# Antibody side chains at the strand-and-loop surface of a 2Fe-2S ferredoxin

A protein surface made of strands and short loops poses a mixed chemical problem: its exposed backbone and charged groups need polar partners to replace water, while its nonpolar patches need close packing. Such a site was addressed here with an antibody Fv, the target being a 2Fe-2S ferredoxin-type domain-containing protein from Alphaproteobacteria. All structures and effects on binding were computed, and none was measured.

Target sequence: MSTIHLTFVDAAGGHHVISGVSPGRTLMEAGRENGISGILVDCGGACACATCHVHVEPEWLAELGGPNDLESSMLDLEEALQDNSRLSCQVPLTEAMDGLIVWVPRR

Starting design: VH: QVQLVQSGAEVKKPGASVKVSCKAFGYTSLFKGVHWVRQAPGQGLEWVGWIFLKDGETNYAQKFQGRVTMTRDTSISTAYMELSRLRSDDTAVYYCARNLDESNYFDIWGQGTMVTVSS VL: DIQMTQSPSSVSASVGDRVTIACRASESIYTALNWYQQRPGKAPQLLIYAASKLYSGVPSRFSGSGSGTDFTLTINSLQPEDFATYYCQQVFNDHRTFGGGTKLEIK

Residues are numbered sequentially along each chain. The prefixes H: and L: mark the antibody's heavy and light chains, and unprefixed residues belong to the target.

## CDR-H1 and CDR-L3

The first design introduced H:F31K into CDR-H1, where H:Phe31 had made no persistent contact with the target. The substitution was predicted to be beneficial and was carried into the working design, the best variant so far and the basis of each comparison. H:Lys31 donated a hydrogen bond to the backbone of Glu79, an interaction unavailable to a phenyl ring and the likely source of the gain.

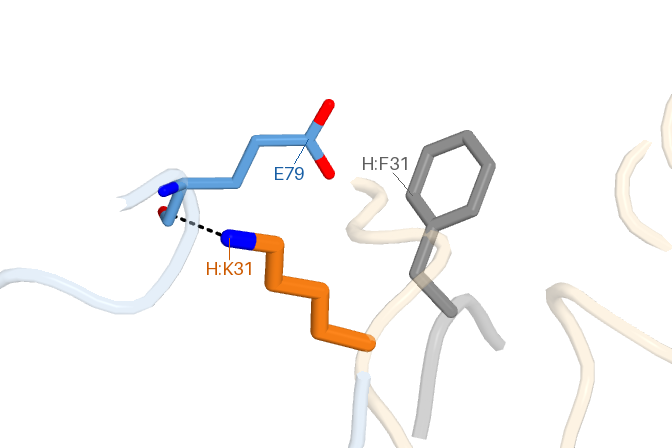
H:F31K is shown beside Glu79, with the old side chain in gray, the new one in orange and the target in blue. Here and below, any dashes link polar atoms that lie close in one sampled model; some don't hold up in repeat predictions, and the text doesn't count them.

In CDR-L3, L:F92L replaced a phenylalanine that lay against His15 and Val17 and hydrogen-bonded to His15 through its backbone. This was expected to reduce affinity greatly. The variant could not be placed reliably on the target, so its contacts were unknown. Since leucine is also nonpolar, hydrophobicity alone appeared insufficient here.

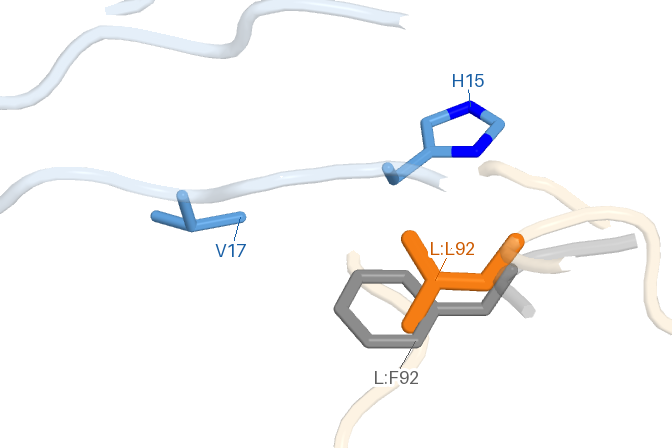
L:F92L is overlaid on the earlier design's pose, beside His15 and Val17.

L:F92A cut the same side chain back to a methyl group. It was predicted to be strongly deleterious, and no dependable binding mode emerged. Alanine retains the backbone groups that had bonded to His15, which pointed to the missing ring as the cause.

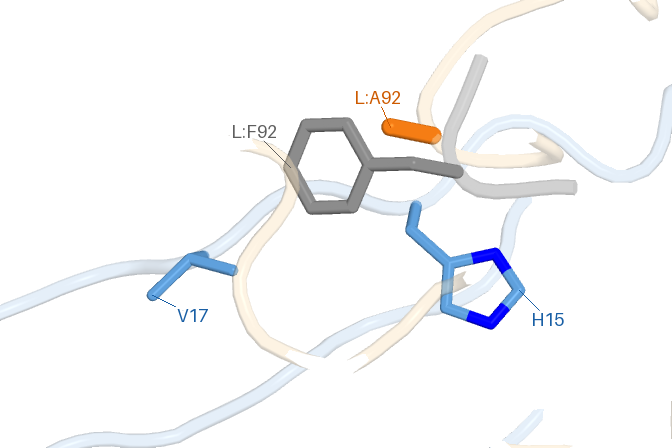
L:F92A is shown with His15 and Val17.

The design H:W50Y/L:F92S put serine at that position and exchanged the CDR-H2 tryptophan resting on Ala12 for tyrosine. A large reduction in affinity was expected, and the geometry of the complex was uncertain. Loss of the phenylalanine could have sufficed, so the tyrosine could not be judged separately.

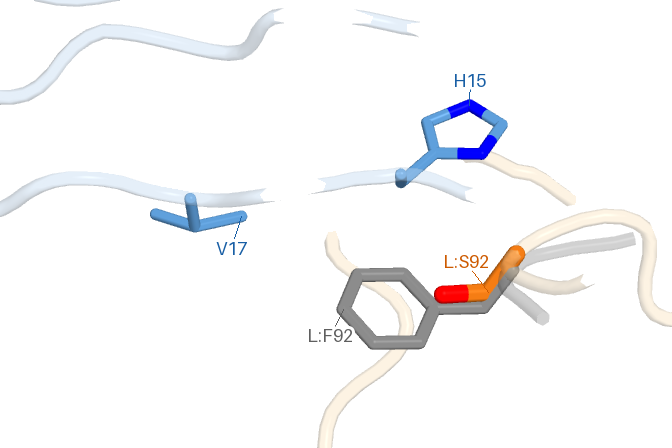
L:F92S is superimposed on the earlier design's pose near His15 and Val17.

With L:F92T, a small, branched, polar residue replaced the ring covering His15 and Val17. The prediction was strongly deleterious, again without a trustworthy pose. Threonine probably could not span both target side chains, and the working design kept L:Phe92.

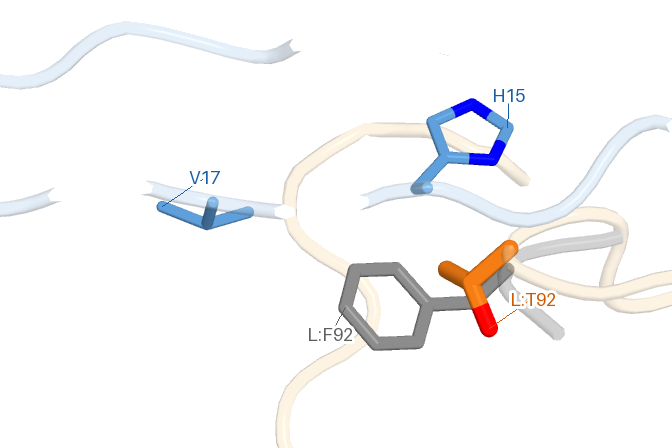
L:F92T is laid onto the earlier design's pose, with His15 and Val17.

H:K31H/H:S103L altered the lysine bonded to Glu79 and a CDR-H3 serine that grazed Trp103. The pair was predicted to be deleterious and was dropped. H:His31 only brushed Glu79 and Arg106, while H:Leu103 gained no real purchase on Trp103. The shorter reach of histidine was a plausible cause, although the two effects were not separated.

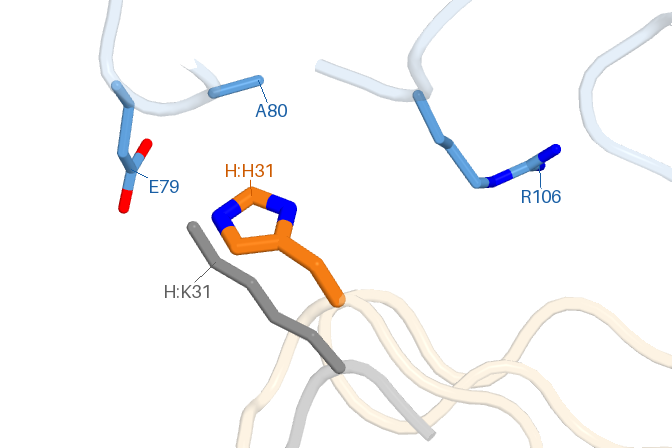
H:K31H is shown with Glu79, Ala80 and Arg106.

The neighbouring substitution H:K32Y replaced a lysine with no stable target contact. It was expected to enhance affinity and joined the working design. The tyrosine made no lasting contact either, and H:Asn104 lost its hydrogen bond to the Gly13 backbone, so the contacts did not explain the improvement.

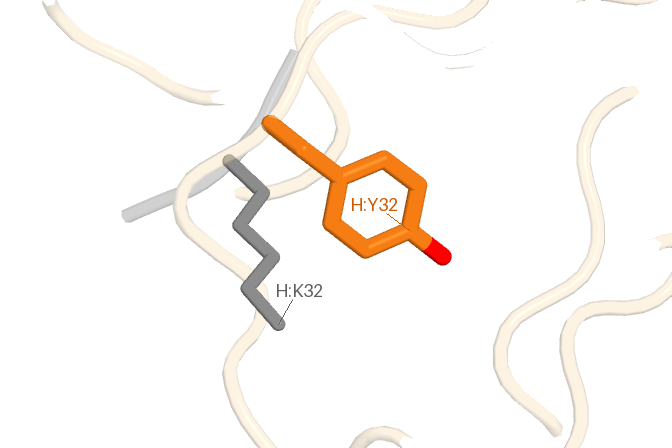
H:K32Y is shown with no target residue near enough to be drawn.

## The Ala12 loop, His55 and Arg106

L:R96Q removed a CDR-L3 arginine that hydrogen-bonded to the backbone of Ala12. Affinity was expected to fall, and the arginine was retained. L:Gln96 did not engage the target consistently, although H:Asn104 acquired a bond to His15. Glutamine can also donate hydrogen bonds, but was probably too short to reach the loop.

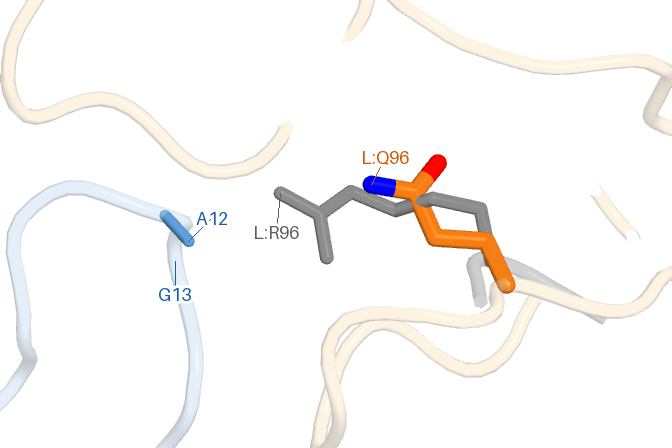
L:R96Q is shown near Ala12 and Gly13.

Two glutamates changed in H:E57A/H:E102D. H:Glu57 had formed a salt bridge with Arg106, whereas H:Glu102 had hydrogen-bonded to His55 and packed against His55 and Trp103. The combination was predicted to be deleterious and was set aside. H:Ala57 scarcely reached Arg106, but H:Asp102 preserved the glutamate's contacts and added hydrogen bonds to Gln82 and Asn84. Glu79 also gained a backbone hydrogen bond from H:Lys31 and a salt bridge with H:Lys54. The lost pairing with Arg106 may have outweighed these additions, though a cost from the aspartate could not be excluded.

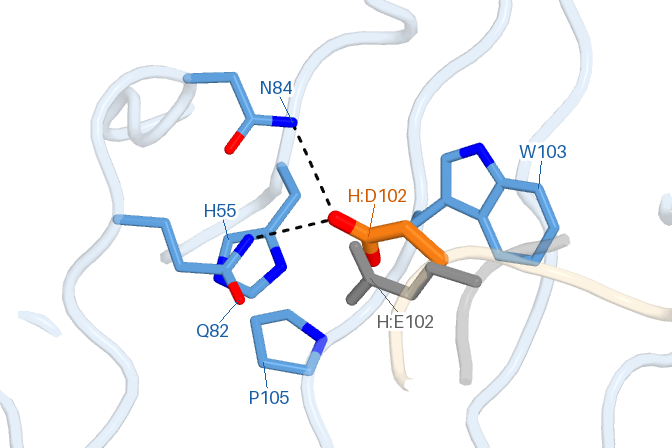
H:E102D is shown among His55, Gln82, Asn84 and Trp103.

L:D94R reversed the charge of a CDR-L3 aspartate lying against Ala12. The change was predicted to be neutral and was not adopted. L:Arg94 maintained that packing and formed a salt bridge with Asp10, but L:Arg96 lost its bond to the Ala12 backbone. One interaction had apparently been traded for another.

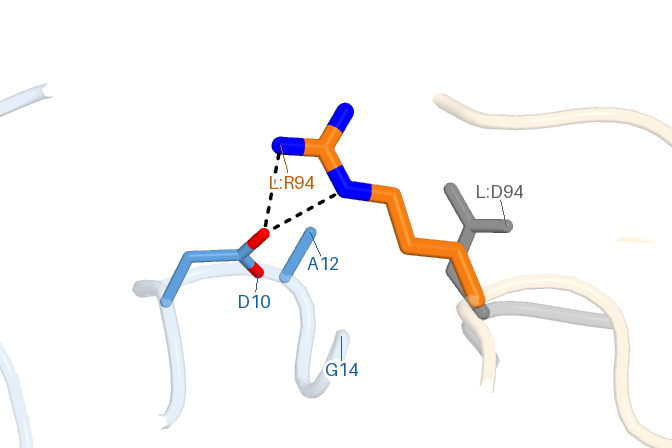
L:D94R is shown with Asp10, Ala12 and Gly14.

In CDR-H3, H:D101Q neutralized an aspartate that formed a salt bridge with Arg106. Expected affinity was essentially unchanged, and the aspartate stayed. The glutamine made only glancing contact with Arg106. The bridge may have been dispensable because H:Asp55 and H:Glu57 already paired with the same arginine.

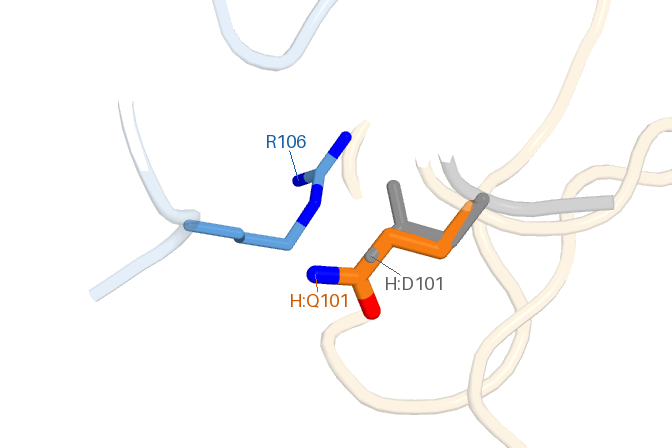
H:D101Q is shown beside Arg106.

H:E102F/L:F92I changed both the glutamate contacting His55 and Trp103 and the phenylalanine over His15 and Val17. This design was predicted to be strongly deleterious and was discarded. No reliable arrangement of the complex was obtained. Every other replacement of L:Phe92 had fared similarly, so the result said little about phenylalanine at H:102.

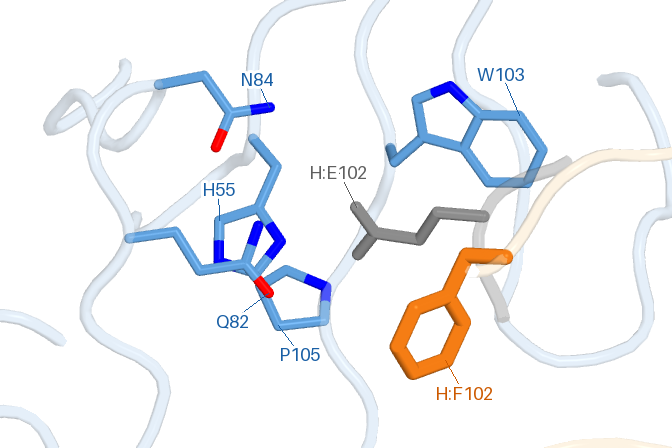
H:E102F is overlaid on the earlier design's pose, near His55, Gln82, Asn84 and Trp103.

## The Asp10 to His15 segment and its surroundings

H:N104S/L:N93G shortened two asparagines, of which H:Asn104 had packed against Trp103 and L:Asn93 had skimmed Gly13 and Gly14. Together the substitutions were predicted to be beneficial, and both entered the working design. H:Ser104 sat against Gly13 and hydrogen-bonded to its backbone and to His15. L:Gly93 formed a backbone-to-backbone bond with His15, while L:Val91 and L:Phe92 lost their earlier backbone bonds to that residue. Elsewhere, H:Lys31 formed a salt bridge with Glu79, H:His35 bonded to the Ala12 backbone, and H:Phe52 met Ala11. Smaller side chains and the flexibility of glycine may have let the loops settle more closely, but neither substitution could be credited alone.

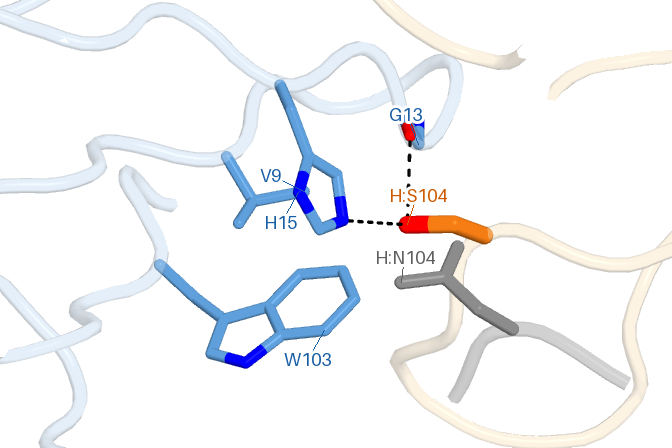
H:N104S is shown with Val9, Gly13, His15 and Trp103.

H:G33P placed proline at a CDR-H1 position that had lacked any sustained target contact. Enhanced affinity was expected, and the substitution was carried forward. H:Pro33 and H:Phe52 both now packed against Ala12, although the H:Lys31 salt bridge and the H:His35 hydrogen bond disappeared. Better nonpolar enclosure of the alanine, perhaps helped by a stiffer loop, seemed to outweigh these losses.

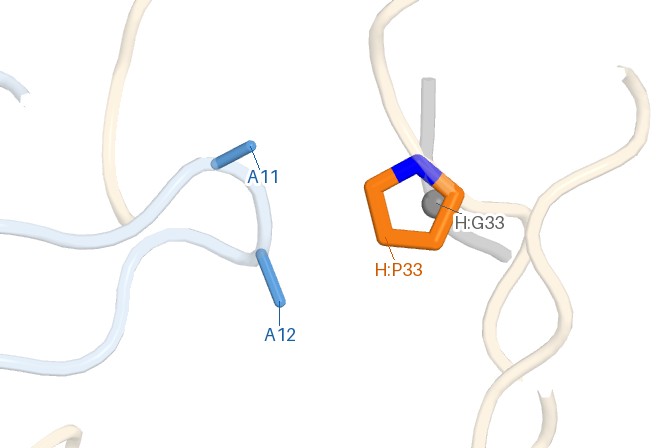
H:G33P is shown beside Ala11 and Ala12.

H:E102I exchanged the glutamate at His55 and Trp103 for a branched hydrocarbon. This was predicted to be deleterious, so the glutamate remained. H:Ile102 still rested on Trp103 but neither bonded to nor packed against His55, suggesting that the histidine was better served by a polar partner.

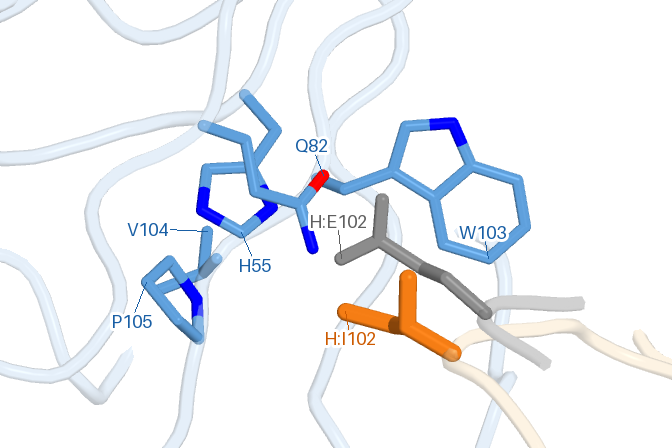
H:E102I is shown with His55, Gln82 and Trp103.

L:D94E lengthened an aspartate that now lay near the like charge of Asp10. The substitution was predicted to be neutral and was not retained. L:Glu94 remained close to Asp10, so any repulsion probably persisted, and a new hydrogen bond from H:Lys54 to the Arg107 backbone brought no evident advantage.

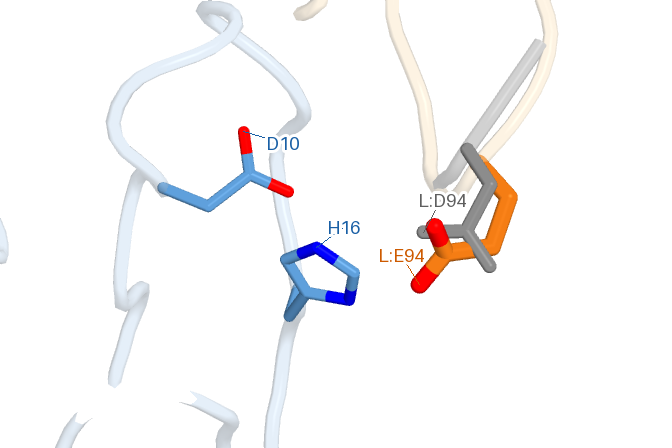
L:D94E is shown near Asp10 and His16.

## The assembled interface

The best design overall carried H:F31K/H:K32Y/H:G33P/H:N104S/L:N93G. It was predicted to bind far better than the starting design, and its interface was modelled with confidence.

Final design: VH: QVQLVQSGAEVKKPGASVKVSCKAFGYTSLKYPVHWVRQAPGQGLEWVGWIFLKDGETNYAQKFQGRVTMTRDTSISTAYMELSRLRSDDTAVYYCARNLDESSYFDIWGQGTMVTVSS VL: DIQMTQSPSSVSASVGDRVTIACRASESIYTALNWYQQRPGKAPQLLIYAASKLYSGVPSRFSGSGSGTDFTLTINSLQPEDFATYYCQQVFGDHRTFGGGTKLEIK

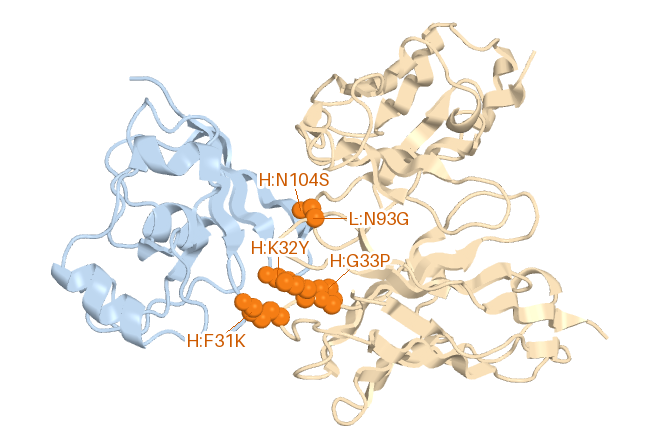
The final complex is shown with the target in pale blue, the antibody in pale orange and the side chains that differ from the start as orange spheres.

The predictions most clearly favored phenylalanine at L:92 over His15 and Val17, flanked by L:Tyr30 and L:Ala32. Around Ala12 they favored a nonpolar enclosure of H:Pro33, H:Trp50 and H:Phe52, with the long donor L:Arg96 reaching the backbone. Small residues at H:104 and L:93, assessed only together, suited the Gly13 to His15 stretch. Glutamate at H:102 served His55 and Trp103, the acids H:Asp55 and H:Glu57 paired with Arg106, and L:Lys53 met Glu57 and Glu59. Lysine at H:31 and tyrosine at H:32 were also preferred, although neither held a steady contact in the final complex.

The predictions argued against aliphatic or small polar residues at L:92, glutamine at L:96, isoleucine at H:102 and, less certainly, removal of the acid at H:57. The substitutions tried at L:94 and H:101 made little difference, and additional polar contacts did not by themselves ensure higher predicted affinity.